User: The target is a response regulator from Alphaproteobacteria, or possibly one domain of it.

Target sequence: MQKTVLVVEDEVLIAMDMQATLECLGWIVMGPTPTVKGALGLMDRELPAVAILDMNLGRELVTPVAEALRDREVPFLIASACVDPVALGGAVFEGVTNIGKPFNERGIATALAALDLPGLS

Starting minibinder, 86 residues: SRLMKFLMNNPKAGLKYIADLVKEGNLHPKLLELFKEFLEARRKGEEAREKWRKKVAEAFENPKVLEDSEKLMHIVSEIAEKLESQ

Backbone model:
């Protein structure tokens, strides 16, 4: 399995920083993409090993992406300032680690390592 | 994705693209400043990038900077999708 991570983020500076951080950690970045449609389209072409999701994408919530990832048994993290992702986005976010914003390299590395990803451990 | 990676790995081209948007009045000049500082912070390491992240958070208190950052992300994403669909 390739070390691939889907990034869903609607802020260009945050998206660039996330991509650079993940690449330093040895990940191949899918996206970043700012929309549910963009994320689902990328997943239709290739499933990532993991995803990192922003909760609020401006005019929409990331919930449909999280549901699609769950249906495909792809693990995911949240990167959000949101205090209560379950209340905001629904039950699909129960037990999902939120690395927060701002994030840092160690926090991302720790959260990814804790997921015990298939074929990477 | 390919366009965003190209911009990060080809900083002269990325800077020119963003600078042209600023000159045309299509992007708040703070975004050009932050992009330049990102490239320097990326070269210096994580401590510099953590300081840069705080500067970004402060800059986003200006709604126009935040709005333009979101607009640029959509522009970059649309261009990347077009290139990937060939």
């Amino acid at each position: 399995m390739q070390k691939t991570v889907l990034v869903v983020e609607d802020e260009v500076l945050i998206a660039m920083d996330m991509q650079a951080t993940l690449e330093c950690l040895g990940w191949i970045v899918m996206g970043p993409t700012p929309t549910v449609k963009g994320a689902l389209g990328l997943m239709d072409r290739e499933l990532p090993a993991v995803a990192i999701l922003d909760m609020n994408l401006g005019r929409e919530l990331v919930t449909p992406v999280a549901e699609a990832l769950r249906d495909r048994e792809v693990p995911f993290l949240i990167a959000s300032a949101c205090v209560d992702p379950v209340a905001l986005g629904g039950a699909v976010f129960e037990g999902v680690t939120n690395i927060g914003k701002p994030f840092n390299e160690r926090g991302i590395a720790t959260a990814l390592a804790a997921l015990d990803l298939p074929g990477l451990s | 994705s390919r366009l965003m990676k190209f911009l990060m790995n080809n900083p002269k081209a990325g800077l020119k693209y963003i600078a042209d948007l600023v000159k045309e009045g299509n992007l708040h000049p703070k975004l050009l400043e932050l992009f330049k500082e990102f490239l320097e912070a990326r070269r210096k390491g994580e401590e510099a990038r953590e300081k840069w992240r705080k500067k970004v958070a402060e800059a986003f208190e200006n709604p126009k900077v935040l709005e333009d950052s979101e607009k640029l992300m959509h522009i970059v994403s649309e261009i990347a999708e077009k290139l990937e669909s060939q």

Where do they meet?

Advisor: The target's site runs from an acidic loop at D10 and E11 along a helix bearing V12, L13, M16 and D17, flanked by G31 to P34 and P102 to E105. Binder helices 1, 3, 4 and 5 face it. The structures are modeled, so every binding effect is a prediction rather than a measurement. Each candidate is compared with the parent sequence, the best design so far.

User: Binder M8, in helix 1, rests against target M16 and Q19. How does M8->N alter the interaction?

Advisor: It leaves the predicted interaction about the same, so the parent sequence stays. Asparagine makes no lasting target contact, which suggests that methionine contributes little here.

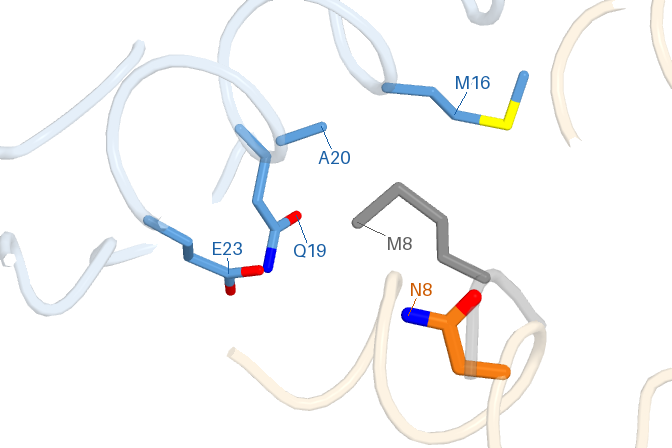
M8->N near target M16, Q19, A20 and E23, with the old side chain gray, the new one orange and target residues blue. These views use one predicted model apiece and draw its polar contacts as dashes; the discussion ignores those that don't recur across predictions.

User: Binder E46, in helix 4, hydrogen-bonds to the backbone of target E105, close to its like charge. How should E46->L rank against the parent sequence?

Advisor: Level with it in predicted binding, so it is not kept. Leucine touches target E105, and binder R53 gains a salt bridge there. Binder E50 now sits near that acid, perhaps trading one repulsion for another.

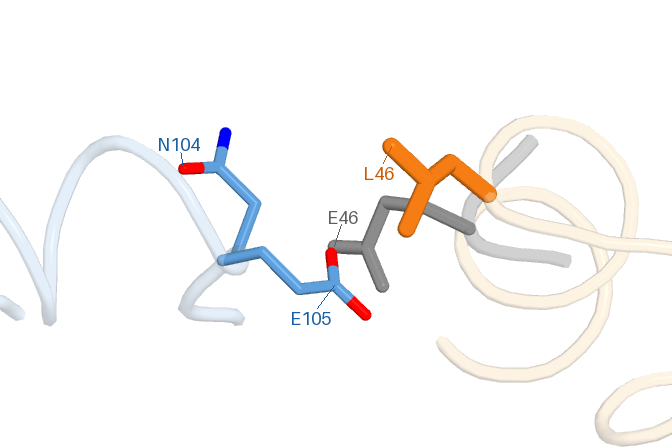
E46->L beside target N104 and E105.

User: Binder S69, in helix 5, hydrogen-bonds to the backbone of target V12. Quick check on S69->N: gain, loss, or wash?

Advisor: A large predicted loss. Asparagine keeps that bond and touches target E11, while binder F60 loses contact with target I14. The larger side chain may crowd a close approach to the backbone.

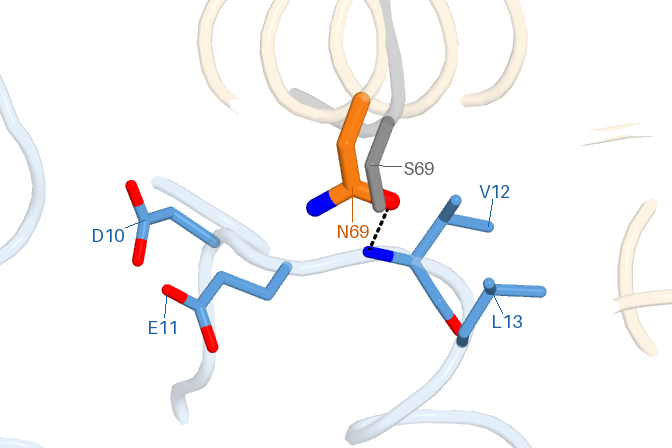
S69->N with target D10, E11, V12 and L13.

User: Would S69->D, replacing that same backbone-bonded serine, bind less well than the parent sequence?

Advisor: Yes, it is predicted to bind less well. Aspartate touches target E11 and V12 and hydrogen-bonds to the backbone of V12 and L13. Extra bulk and a negative charge beside the acidic loop may outweigh those contacts, and serine stays.

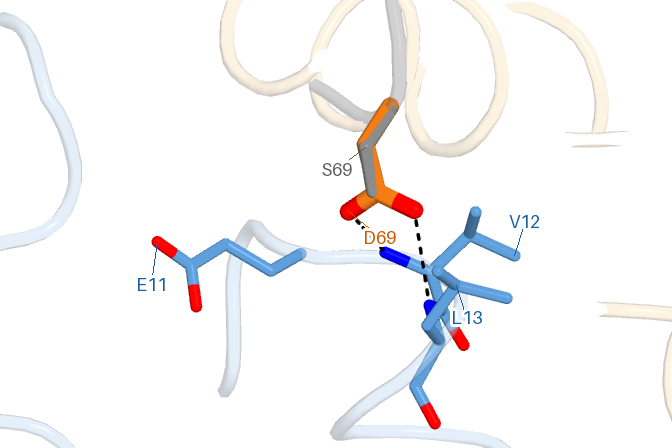
S69->D with target E11, V12 and L13.

User: Binder R42, in helix 3, only grazes target A20. Does the binder do better with R42->F?

Advisor: No, predicted binding is about the same, and arginine stays. Phenylalanine lies against target A20 and C24, while binder M8 loses target Q19. Added nonpolar contact here seems to offer little.

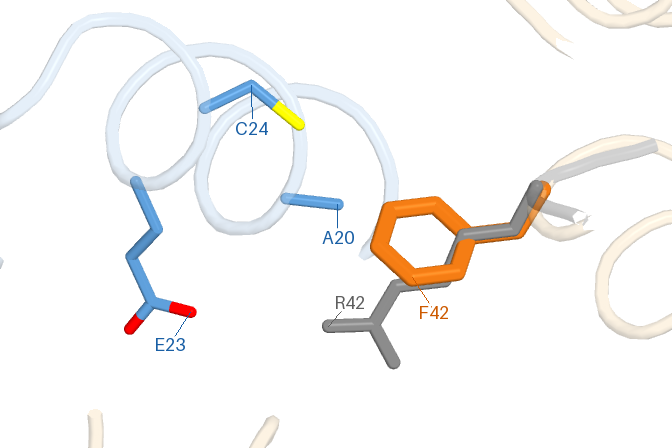
R42->F near target A20, E23 and C24.

User: Take R42->V, S69->M, M73->L and H74->Y together. Binder R42 grazes target A20, and S69 bonds to target V12. In helix 5, M73 nestles among target D10 to V12, A15 and P32 to P34, while binder H74 touches target P34. How does the interaction change?

Advisor: It is predicted to be greatly diminished, and the set is dropped. No reliable bound arrangement emerges, so new contacts cannot be described. Replacing binder S69 is a plausible contributor, given the earlier candidates, but no mutation is isolated.

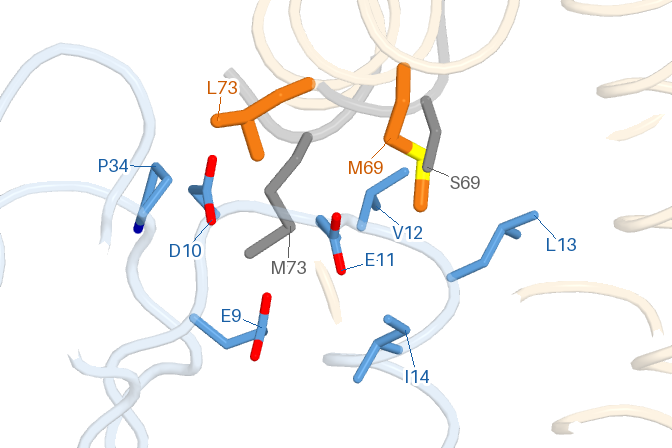
M73->L and S69->M with target E9 to I14 and P34.

User: Binder E70, in helix 5, sits near the like charges of target D10 and E11. Where does E70->K rank?

Advisor: Above the parent sequence in predicted binding, so it is carried forward. Lysine touches both target residues and forms a salt bridge with D10. Turning repulsion into attraction is the likely reason.

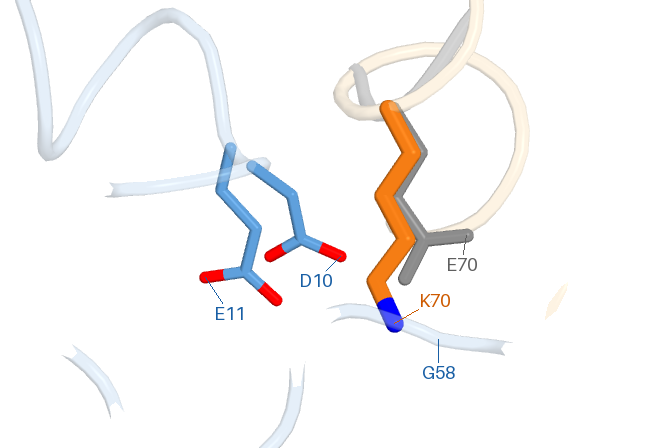
E70->K with target D10, E11 and G58.

User: Binder K5 skims target Q19 and E23, M8 touches target M16 and Q19, F60 in helix 4 covers target E11, L13 and I14, and M73 sits between the target's D10 and P32 loops. Are K5->Y, M8->V, F60->I and M73->R together a gain, loss, or wash?

Advisor: A large predicted loss, so none is kept. Binder Y5 and V8 have no stable partners, and I60 only brushes target I14. Binder R73 bonds to the backbone of target P32 but loses E11 and A15. Placing a charge in that largely nonpolar pocket may be costly, though the effects cannot be separated.

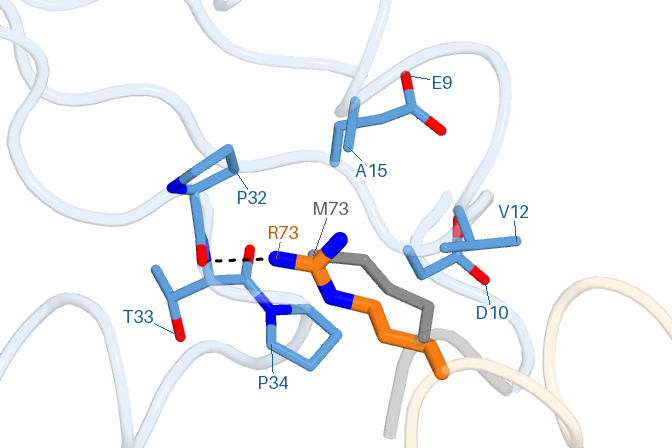
M73->R among target D10, V12, A15 and P32 to P34.

User: Would M8->Y alone, replacing the methionine against target M16 and Q19, bind less well?

Advisor: No, it is expected to bind about as well, and the parent sequence stands. Tyrosine touches target Q19 and A20 and hydrogen-bonds to E23. Since asparagine is also neutral, this position seems tolerant.

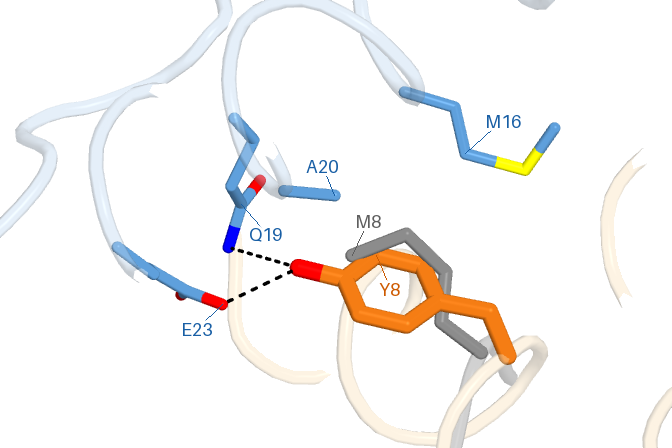
M8->Y with target M16, Q19, A20 and E23.

User: Binder G25, in helix 2, has no persistent target contact. Is binding better with G25->H?

Advisor: Yes, it is predicted to be better, and H25 joins K70 in the parent sequence. Histidine has no steady target partner either. Elsewhere, binder M4 gains target A15 and P32, binder R49 bonds to target T21, and some other contacts disappear. The effect may be indirect, perhaps a steadier helix without glycine, but the contacts do not explain it.

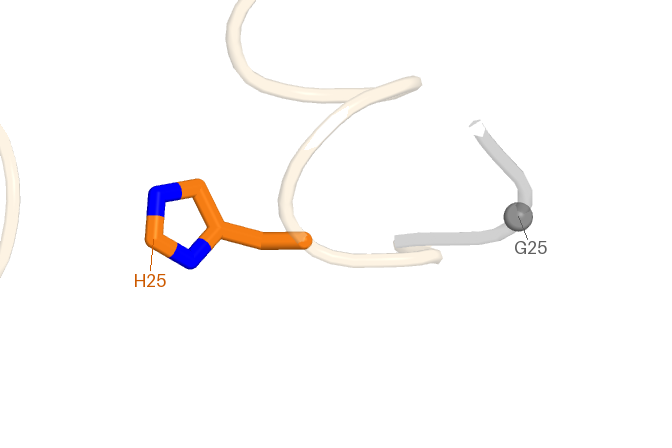
G25->H, with the old binder laid onto the new pose and no target residue close enough to draw.

User: Binder M73 contacts target D10 to V12, A15 and P32 to P34. What does M73->Y do to the interaction?

Advisor: It greatly diminishes the predicted interaction, so methionine stays. Tyrosine keeps most contacts, reaches target E9 and bonds to the backbone of P32 and T33, while binder V56 loses target L13. A rigid ring probably fits this pocket less well than flexible methionine, despite the added bonds.

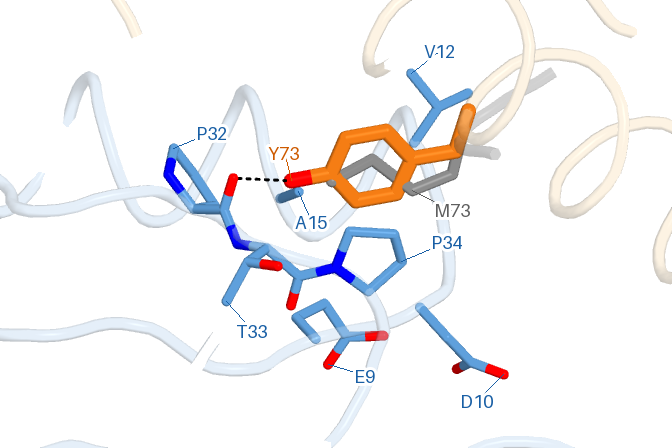
M73->Y among target E9, D10, V12, A15 and P32 to P34.

User: Binder M8 touches target M16 and Q19, E46 adjoins target E105, F60 covers target E11, L13 and I14, and binder E61 in helix 4 has no steady partner. How does a candidate with M8->Y, E46->L, F60->L and E61->K rank?

Advisor: Above the parent sequence in predicted binding, and all four are carried forward. Binder Y8 hydrogen-bonds to target Q19 and E23. Binder L46 touches target E105, which gains a salt bridge with binder R53. Binder L60 only skims target E11 and I14, and K61 has no lasting contact. A more positive binder may suit this acidic site, but no single mutation earns the credit: M8->Y and E46->L are each neutral alone in earlier parent sequences.

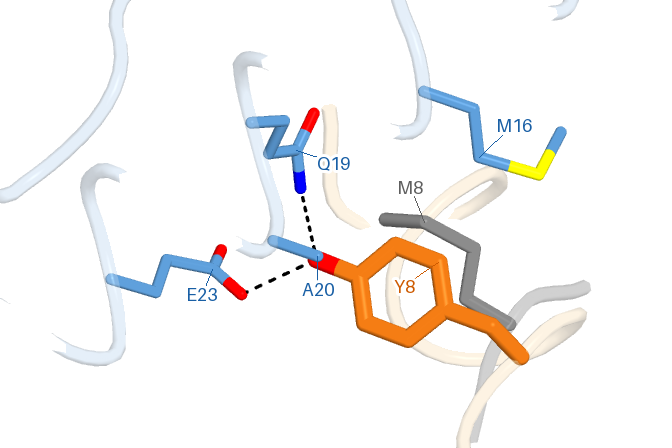
M8->Y in the combined candidate, with target M16, Q19, A20 and E23.

User: Binder K5, R42 and L46 meet target E23, A20 and E105 respectively, R42 only lightly, and binder K70 pairs with target D10. Gain, loss, or wash for K5->A, R42->T, L46->F and K70->R together?

Advisor: A predicted wash, leaving the parent sequence unchanged. Binder A5 and T42 make little or no contact, F46 touches target E105, and R70 keeps the salt bridge to target D10. Either positive side chain seems workable at binder position 70, at least in this combination.

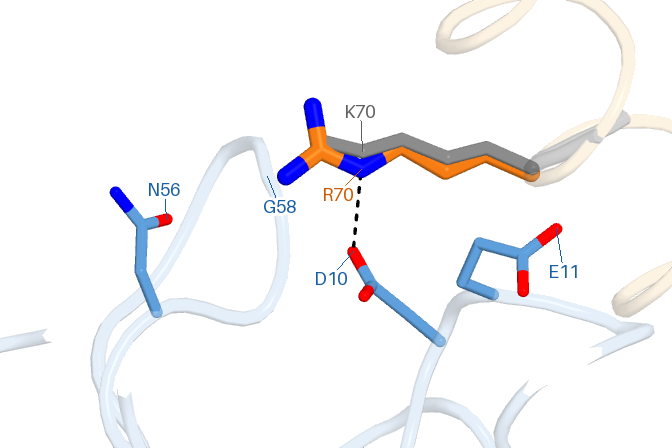
K70->R with target D10, E11, N56 and G58.

User: Binder R2, in helix 1, makes no regular target contact. Would R2->E bind less well?

Advisor: No, about as well in the predictions, and it is not adopted. Glutamate also finds no partner, suggesting that charge matters little at this position.

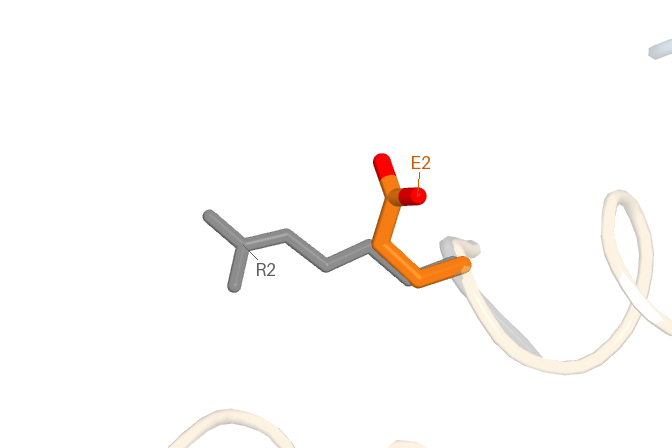
R2->E, with no target residue near enough to draw.

User: Binder S1 bonds through its backbone to target Q19 and G31, and M4 touches target M16 and P32. In helix 3, binder L34 meets target L13, and F35 meets target M16. Is binding better with S1->E, M4->L, L34->F and F35->I together?

Advisor: No, it is predicted to be far worse, so none is kept. Binder E1 retains the backbone bonds, and F34 and I35 keep their partners. Binder L4 shifts to target Q19 and A20, which binder Y8 loses. Reshaping the nonpolar surface around target L13 and M16 may spoil the fit, but no one mutation can be blamed.

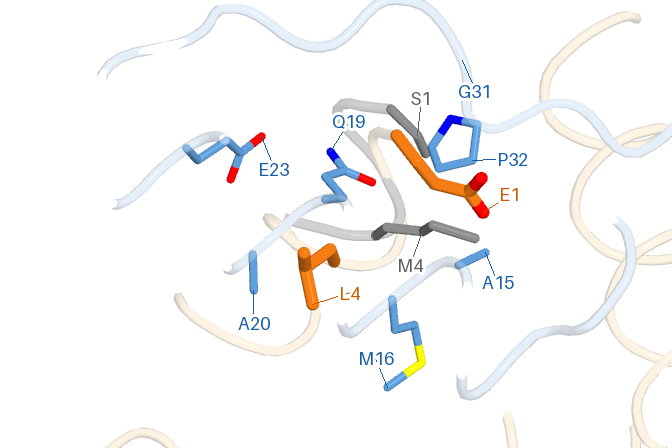
S1->E and M4->L near target M16, Q19, A20, G31 and P32.

User: How does M73->F, replacing the methionine between the target's D10 and P32 loops, alter the interaction?

Advisor: The predicted interaction is diminished, and methionine stays. Phenylalanine keeps most contacts, gaining target E9 and losing E11. As with tyrosine, the ring probably matches the pocket's shape less well.

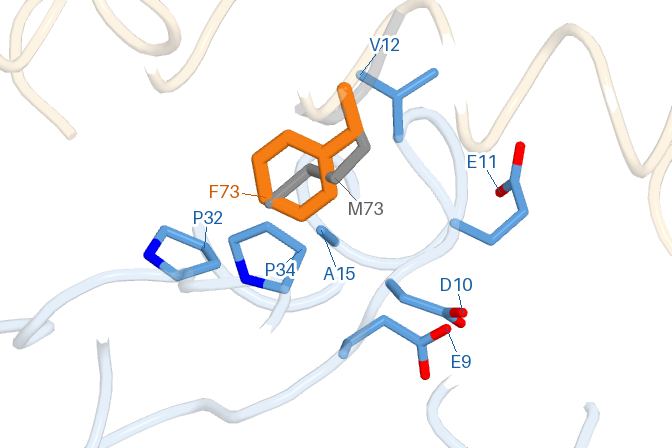
M73->F among target E9 to V12, A15, P32 and P34.

User: Which design is best overall?

Advisor: The one carrying M8->Y, G25->H, E46->L, F60->L, E61->K and E70->K. It is predicted to bind far better than the start, with a confidently modeled interface.

Final sequence: SRLMKFLYNNPKAGLKYIADLVKEHNLHPKLLELFKEFLEARRKGLEAREKWRKKVAEALKNPKVLEDSKKLMHIVSEIAEKLESQ

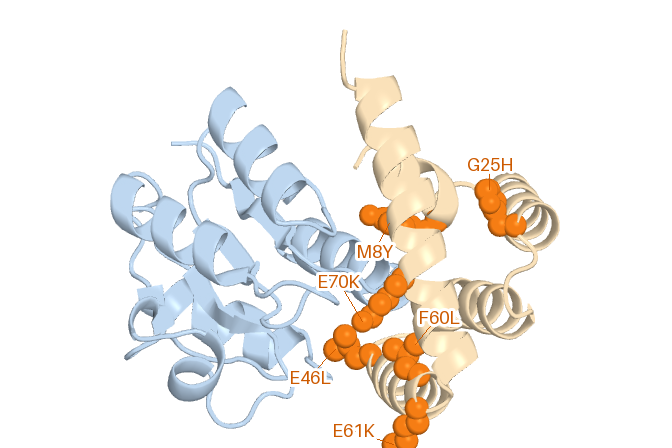
The final complex, with the target pale blue, the binder pale orange and side chains that differ from the start as orange spheres.

User: What does this target want from a binder?

Advisor: In binder helix 5, the predictions favor a small serine at 69 against the backbone of target V12, a positive side chain at 70 beside target D10, and flexible methionine at 73 between the target's loops. They disfavor an acid at 70, the larger replacements tried at 69 and aromatic rings at 73, even when these add hydrogen bonds.

In the modeled complex, nonpolar binder M4, L34, F35, F38 and W52 cover target L13 and M16, and binder R53 pairs with target D17 and E105. None is varied alone, but changing binder positions 1, 4, 34 and 35 together is strongly disfavored. The predictions also favor binder H25 away from the interface, and Y8, L46, L60 and K61 as a group, while the single mutations at binder positions 2, 8, 42 and 46 make little difference.